# Redesigning a nanobody against a Blautia nucleotidyltransferase domain

The target is a nucleotidyltransferase domain-containing protein from Blautia, possibly a single domain of it: MSKLMQDLIEEYVEAIKKIYGSHVRQIILYGSYARGDFRPDSDVDIMILVDMSDLELKAYAQQLSYMTYDFNMDNDLDIKPIAKSEEMESLF

The starting binder is a nanobody (VHH): QVQLVESGGGVVQAGGSLRLSCAASGSIFSNYDMAWYRQAPGNVRRLVAAIGRDGGRTNYEDSVRGRFTISRDNAENTVSLQMNSLKPEDTAIYYCNVGHPNVRVLYIDGSWGQGTQVTVSS

This is the structural model for those sequences.
Amino acid sequence: MSKLMQDLIEEYVEAIKKIYGSHVRQIILYGSYARGDFRPDSDVDIMILVDMSDLELKAYAQQLSYMTYDFNMDNDLDIKPIAKSEEMESLF
Amino acid sequence: QVQLVESGGGVVQAGGSLRLSCAASGSIFSNYDMAWYRQAPGNVRRLVAAIGRDGGRTNYEDSVRGRFTISRDNAENTVSLQMNSLKPEDTAIYYCNVGHPNVRVLYIDGSWGQGTQVTVSS
Repeated sequence: MSKLMQDLIEEYVEAIKKIYGSHVRQIILYGSYARGDFRPDSDVDIMILVDMSDLELKAYAQQLSYMTYDFNMDNDLDIKPIAKSEEMESLF
Repeated sequence: QVQLVESGGGVVQAGGSLRLSCAASGSIFSNYDMAWYRQAPGNVRRLVAAIGRDGGRTNYEDSVRGRFTISRDNAENTVSLQMNSLKPEDTAIYYCNVGHPNVRVLYIDGSWGQGTQVTVSS
């Protein structure tokens, strides 16, 4: 993964932290970008694990969606975030 | 809250070896996939190697593949990183935490140890 892409992903991580604040437990890259077999048109798959109930999580969905849309448009990316309550079970 | 204690770091010449160890407090260590991370000066913390909870599945950053070996001992609640053929670019503070061999963790809140410094001189 190029340095430019790494810098963009780090910037996106910081934007996520501004939305969810201290509730963020983990931010995870998965899919082709995590495996290293991505193509130029591949989605950037990101999972956001937060320490809140499913009901509380709904309150952030629109803000995440609008930030991600703007970020994707500004940087010509296709980030696909999924936000979930963190549980003790396996991540995948 | 789980506490993580990294050890085994030090100063070594290029080409040398070090073995890092991670001890996790608490009874739930064997329920988690674990990983080693490192943070070089001026950089974010990045994944180095990950190991599944049963010890069978592993994954490595490309720059360390073939040189580093992650292992775990669930009876002792420890994760280790054997580092061979060390290079100056391996200089960093090394941390252990939860991780999954099939993903790349970009951020983990809160539960980091103090880390263990590895310095590789040329």

Residues are numbered sequentially along each chain, without an antibody numbering scheme. All structures and binding effects here are computed, and none has been measured.

The site centres on the target strand R25–L29, bordered by loop residues V24 and Y30 and a helix carrying I9, V13 and K17. The binder's CDR3 lies along this strand, forming backbone hydrogen bonds. In the binder's framework, V44 packs against target E10, while R46 forms a salt bridge with E10 and a hydrogen bond with target Q6.

Every mutation is in the binder. Each design is built on and compared with the baseline, the best sequence so far.

## Design 1: R104→N, Y107→D, D109→V

In CDR3, R104 packs against target L29, Y107 lies against target K17, V24 and I27, and D109 forms a salt bridge with target R25. Each also makes a backbone hydrogen bond to the strand.

Together, the mutations are predicted to impair binding, and no reliable pose emerges. Losing the ring and the salt bridge may contribute, but their effects cannot be separated. The baseline stands.

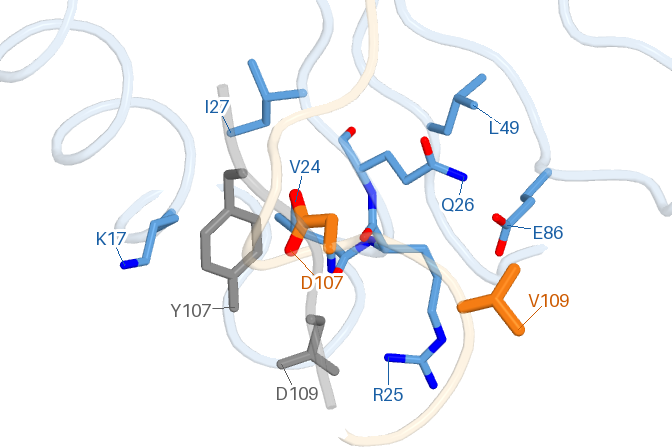
Y107→D and D109→V, superposed on the baseline pose near target K17, V24, R25 and I27, with old side chains gray, new ones orange and target residues blue. Throughout, dashed lines are the polar contacts of just the one model drawn; the discussion ignores those that don't recur across predictions.

## Design 2: R104→N

Here the only change is to R104, which rests on target L29 and hydrogen-bonds to its backbone.

Predicted affinity falls, the pose becomes uncertain, and the mutation is dropped. Asparagine is shorter and uncharged, but it can make the same backbone bond, so the contacts do not explain the loss.

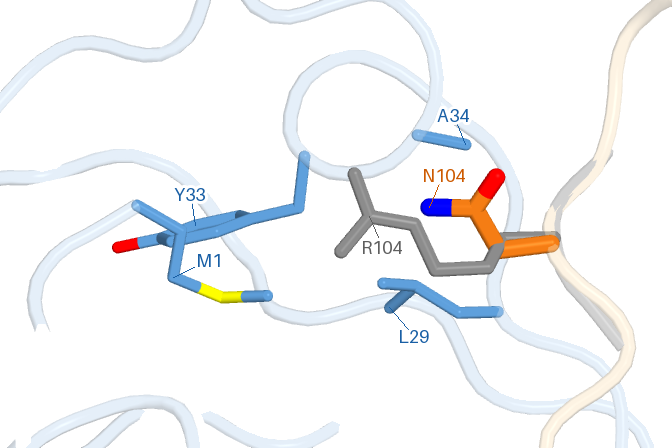
R104→N near target L29, Y33 and A34.

## Design 3: R104→Q, L106→H, I108→E

R104 contacts target L29, and I108 grazes target R25 and Q26. Between them, L106 packs into a patch formed by target I9, V13, I27, I28 and L29.

This design is predicted to impair binding severely and is set aside with no dependable pose. A polar histidine ring probably fits the hydrophobic patch poorly, although the other mutations may share the blame.

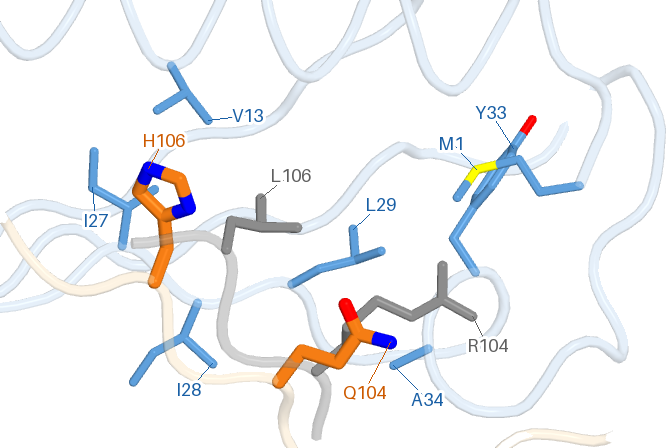
L106→H and R104→Q, superposed on the baseline pose near target V13, I27 and L29.

## Design 4: Y32→L, V103→F, R104→Y

Y32, in CDR1, makes no persistent contact. V103 packs against target I28, Y30 and F92, and R104 against target L29.

Predicted affinity is essentially unchanged, so the baseline stays. L32 brushes target L91, F103 keeps I28 and Y30 but loses F92, and Y104 preserves both the packing and the backbone bond to L29. Those contacts evidently do not require arginine.

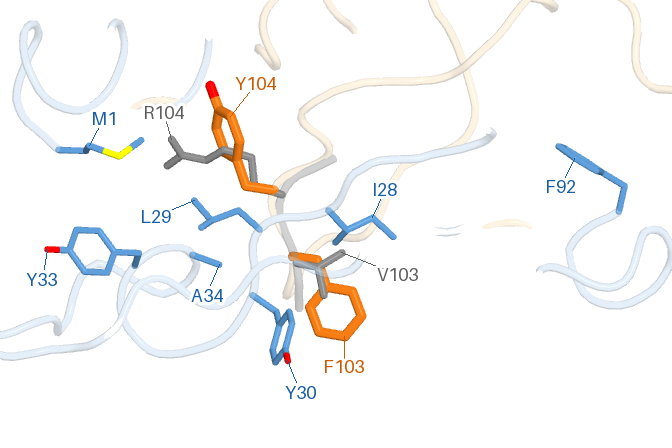
V103→F and R104→Y near target I28, L29, Y30 and F92.

## Design 5: Y107→K

The ring of Y107 lies against target K17, V24 and I27, while its backbone bonds to I27.

Predicted affinity falls sharply, with no credible pose, and tyrosine stays. A flexible lysine probably cannot replace the ring's broad packing surface, and its charge may also be unwelcome beside target K17.

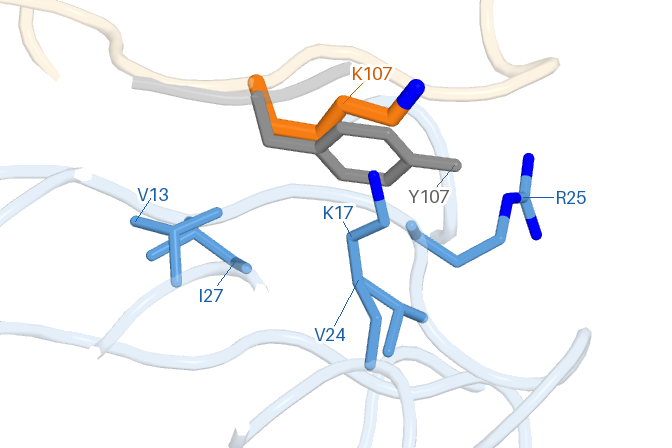
Y107→K near target K17, V24 and I27.

## Design 6: L106→D

L106 bonds to the backbone of target I27 and reaches the nonpolar side chains of both helix and strand, including target I9, V13 and L29.

Aspartate is predicted to impair binding and leaves the pose unresolved. It likely forfeits leucine's close fit, and burying a carboxylate without a partner is costly. Leucine is retained.

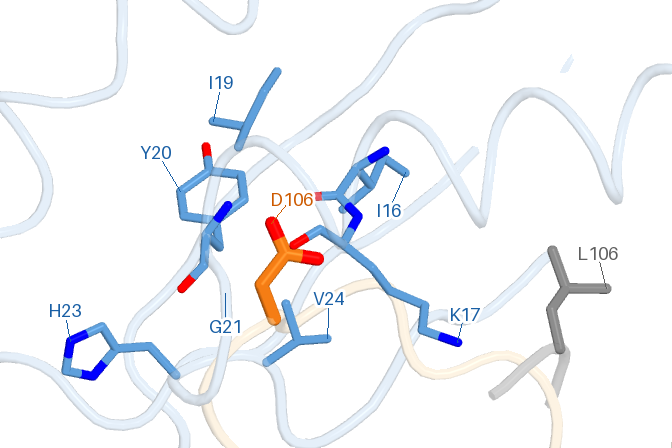
L106→D, superposed on the baseline pose, with target I16, K17, Y20 and V24.

## Design 7: L106→T, I108→F, D109→F

L106 occupies the hydrophobic patch, I108 skims target R25 and Q26, and D109 pairs with the charge of R25.

Predicted affinity falls, and the design, which has no reliable pose, is discarded. Threonine may be too short for the patch, and phenylalanine cannot form the salt bridge, but neither change is tested alone.

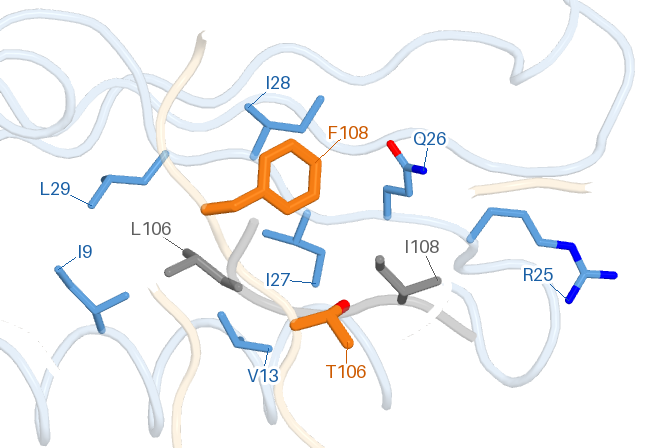
L106→T and I108→F near target I9, V13 and the R25–L29 strand.

## Design 8: Y107→G

This mutation removes the side chain that covers target K17, V24 and I27.

It is predicted to impair binding greatly, and no convincing pose is found. Glycine can still make backbone bonds, but offers little packing and loosens the loop. With Design 5, this suggests that the ring itself matters, and Y107 remains.

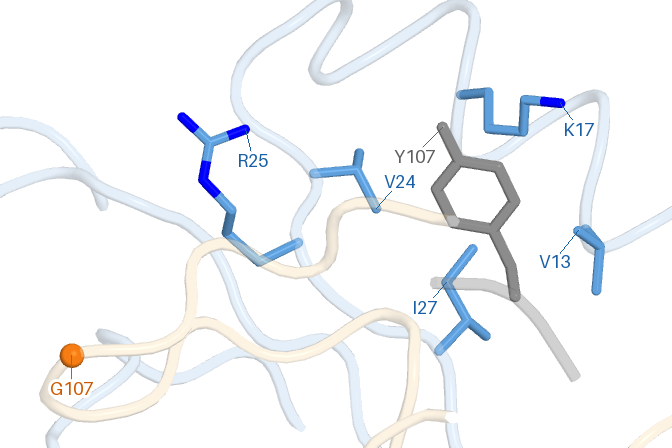
Y107→G, superposed on the baseline pose near target K17, V24 and I27.

## Design 9: N102→T

N102, in CDR3, makes only glancing contact with target A34.

The mutation leaves predicted affinity about where it was and is not adopted. Threonine brushes A34 just as lightly, so exchanging small polar residues here probably alters little.

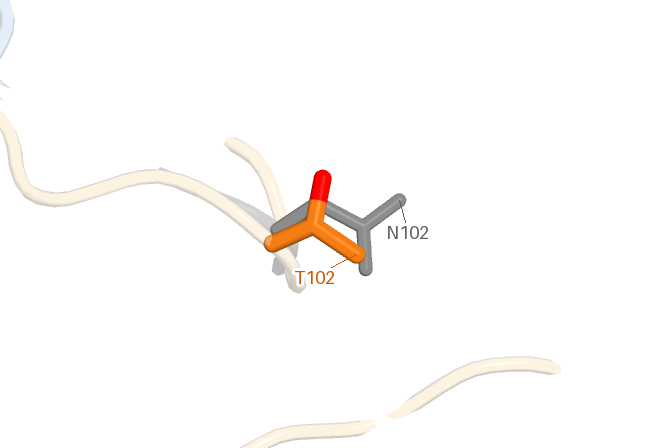
N102→T, with no target residue close enough to draw.

## Design 10: F29→S

The binder's F29 sits in CDR1 and has no lasting contact with the target.

Predicted affinity holds steady, as does the baseline. Serine makes no regular contact either, which probably explains why so large a chemical change is tolerated.

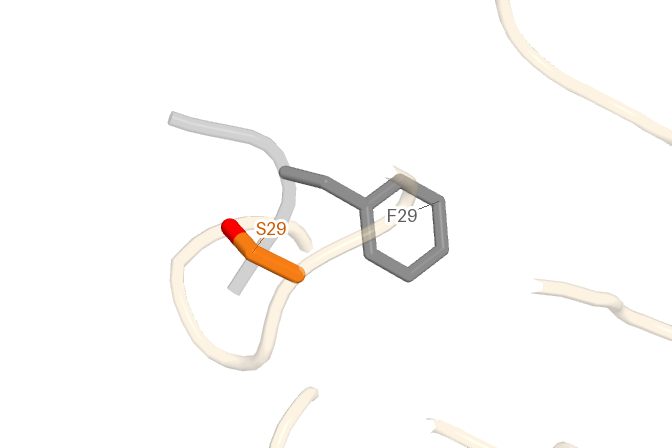
F29→S, with no target residue within drawing range.

## Design 11: Y32→D, R53→I, D109→Q

Y32 has no stable target partner, and R53, in CDR2, hydrogen-bonds to target S90. D109 engages target R25 through packing, a backbone bond and a salt bridge.

The combination is predicted to improve binding and becomes the baseline. Neither D32 nor I53 makes steady contact. Q109 keeps the backbone bond and packing with R25 and replaces the salt bridge with a hydrogen bond. It also packs against target V24 and bonds to the backbone of target S22 and V24.

Unlike aspartate, glutamine can donate side-chain hydrogen bonds to backbone carbonyls, and it reaches farther. This plausibly explains the gain, although Q109 is not tested alone.

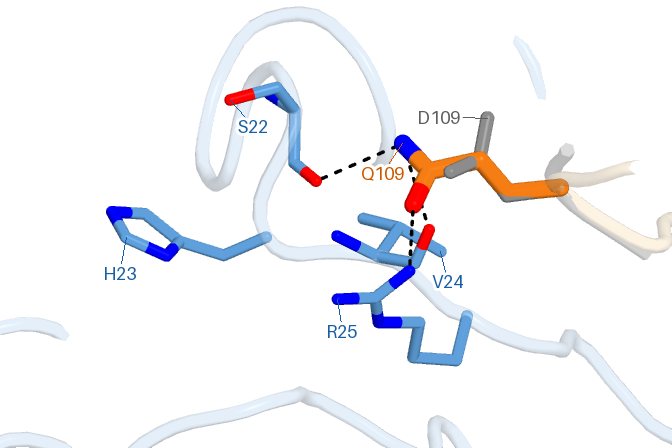
D109→Q near target S22, V24 and R25.

## Design 12: V103→Y, L106→I, Q109→F

V103 rests on target I28 and Y30, L106 fills the hydrophobic patch, and Q109 hydrogen-bonds to target S22, V24 and R25.

Predicted affinity falls steeply, no trustworthy pose remains, and the baseline is kept. Phenylalanine cannot make glutamine's side-chain bonds, and isoleucine, branching nearer the backbone, may fit differently from leucine. The tyrosine's share is unknown.

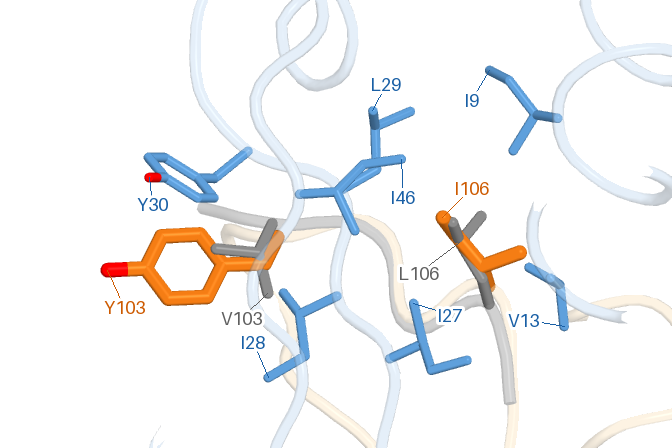
L106→I and V103→Y near target I9, V13, I28 and Y30.

## Design 13: D32→K, V98→K, N102→M, V103→L

D32 and the CDR3 residue V98 make no steady contact. N102 grazes target A34, and V103 packs against target I28 and Y30.

Predicted affinity rises, and all four mutations carry forward. K98 now packs against target Q26 and L103 retains valine's partners, while K32 and M102 have no persistent contact. A close approach between the like charges of binder R46 and target K3 also disappears. Longer side chains at 98 and 103 may pack better, but no single mutation can be credited.

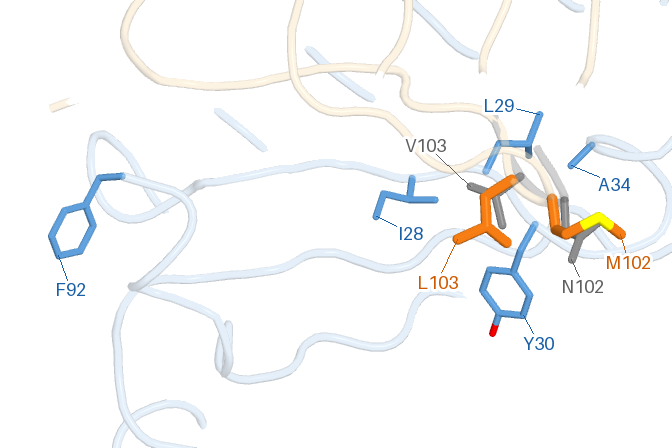
V103→L and N102→M near target I28, Y30 and A34.

## Design 14: V105→I

V105, in CDR3, lightly touches target Q26, I27 and I28.

This mutation is predicted to improve binding and joins the baseline. Isoleucine touches the same residues just as lightly, so the contacts do not account for the gain. It may add a little nonpolar surface while keeping the β-branching that suits an extended strand.

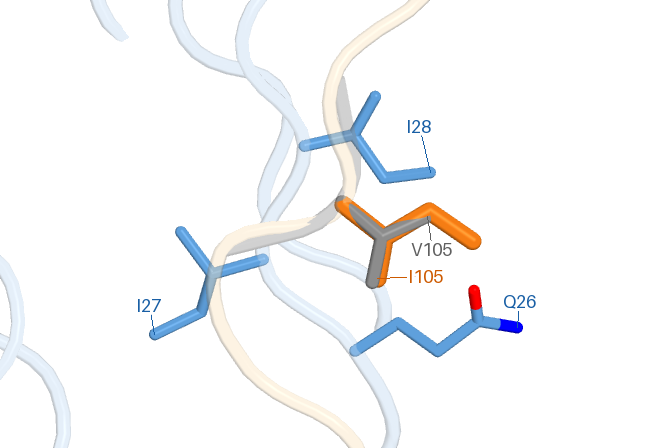
V105→I beside target Q26, I27 and I28.

## Design 15: G52→S, I53→R, R104→N

G52 and I53, in CDR2, make no sustained contact. In this baseline, R104 packs against target L29 and A34 and hydrogen-bonds to the backbone of each.

Predicted affinity rises, giving a new baseline. N104 keeps the L29 contacts but loses A34, and neither S52 nor the restored R53 settles against the target. Nearby, binder M102 now packs against target R35, and I105 against target I28.

A small shift of CDR3 may be responsible. R104→N alone is predicted to impair binding in Design 2, so either its effect depends on the surrounding sequence or the other mutations outweigh it.

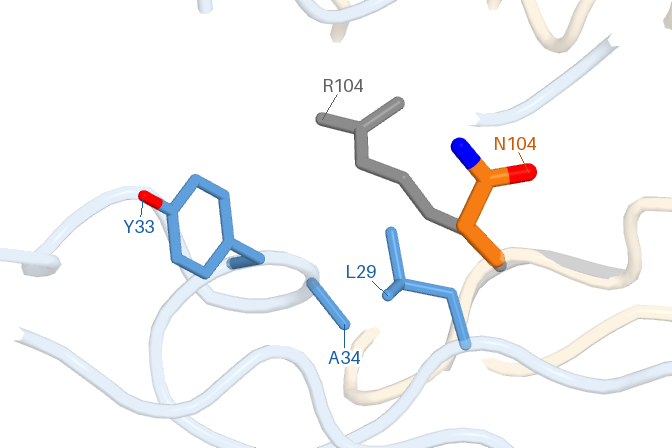
R104→N beside target L29, Y33 and A34.

## Design 16: G56→S, L103→V, N104→P, Q109→D

G56, in CDR2, has no regular partner. L103 packs against target I28 and Y30, N104 bonds to the backbone of target L29, and Q109 engages target S22, V24 and R25.

These mutations are predicted to impair binding drastically and are dropped, with the pose undetermined. Proline lacks a backbone NH and could disrupt strand pairing, making it a likely culprit. The reversions at 103 and 109 may add to the loss.

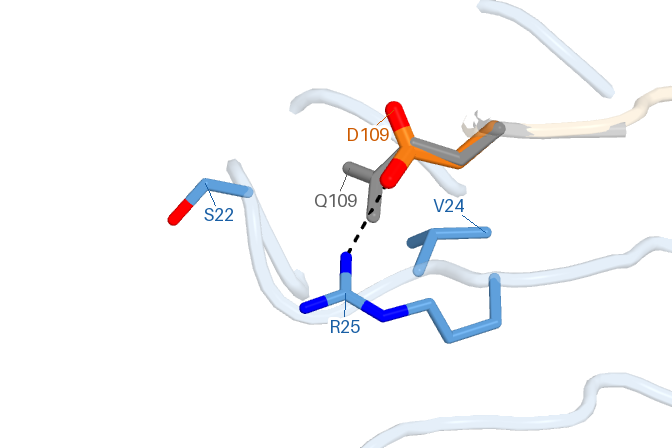
Q109→D near target S22, V24 and R25.

## Design 17: R53→K, N59→P, I105→V, L106→I

In CDR2, R53 makes no steady contact and N59 grazes target A34. I105 packs against target I28, and L106 against target I9, V13, I27 and L29.

Predicted affinity falls a long way, no reliable pose emerges, and the baseline is unchanged. I105→V undoes an earlier gain, and proline may distort the end of CDR2. L106→I also appears in Design 12, suggesting without proving that shape matters at 106.

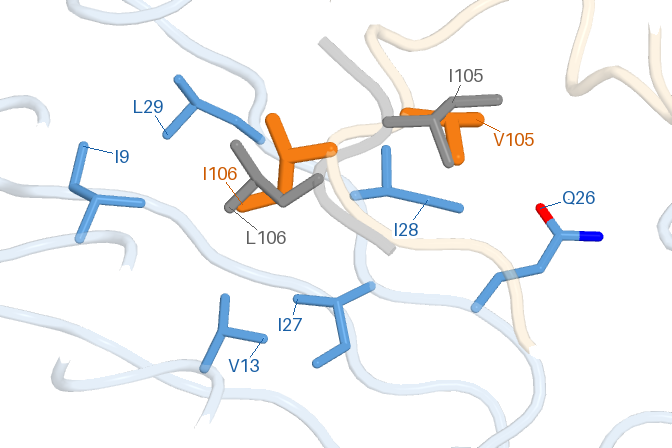
L106→I and I105→V near target I9, V13, I27 and I28.

## The best design

Design 15 is the best overall: QVQLVESGGGVVQAGGSLRLSCAASGSIFSNKDMAWYRQAPGNVRRLVAAISRDGGRTNYEDSVRGRFTISRDNAENTVSLQMNSLKPEDTAIYYCNKGHPMLNILYIQGSWGQGTQVTVSS

It carries Y32→K, G52→S, V98→K, N102→M, V103→L, R104→N, V105→I and D109→Q. Its predicted affinity is far higher than that of the starting nanobody, and its interface is modelled with confidence.

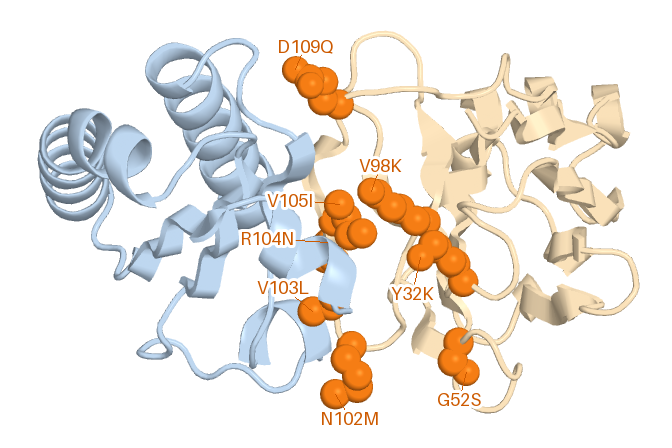
The final complex, with the target pale blue, the binder pale orange and side chains that differ from the start as orange spheres.

## What this target wants from a binder

The predictions favor a CDR3 that pairs with the target's R25–L29 strand through the backbone at binder positions 104, 106, 107 and 109. Leucine at 106 fits the patch of target I9, V13, I27 and L29, and tyrosine at 107 covers target K17, V24 and I27. Every design that replaces either has lower predicted affinity.

Around these anchors, the models favor glutamine at 109 for hydrogen bonds to target S22, V24 and R25, and nonpolar side chains at 103 and 105 against target I28. Binder K98 and M102 add packing against target Q26 and R35. Framework R46, never varied, forms salt bridges with target D7 and E10, though it again lies near target K3.

Position 104 accepts several side chains, depending on context. The predictions argue against proline in the paired strand, polar or differently branched residues at 106, and loss of the ring at 107.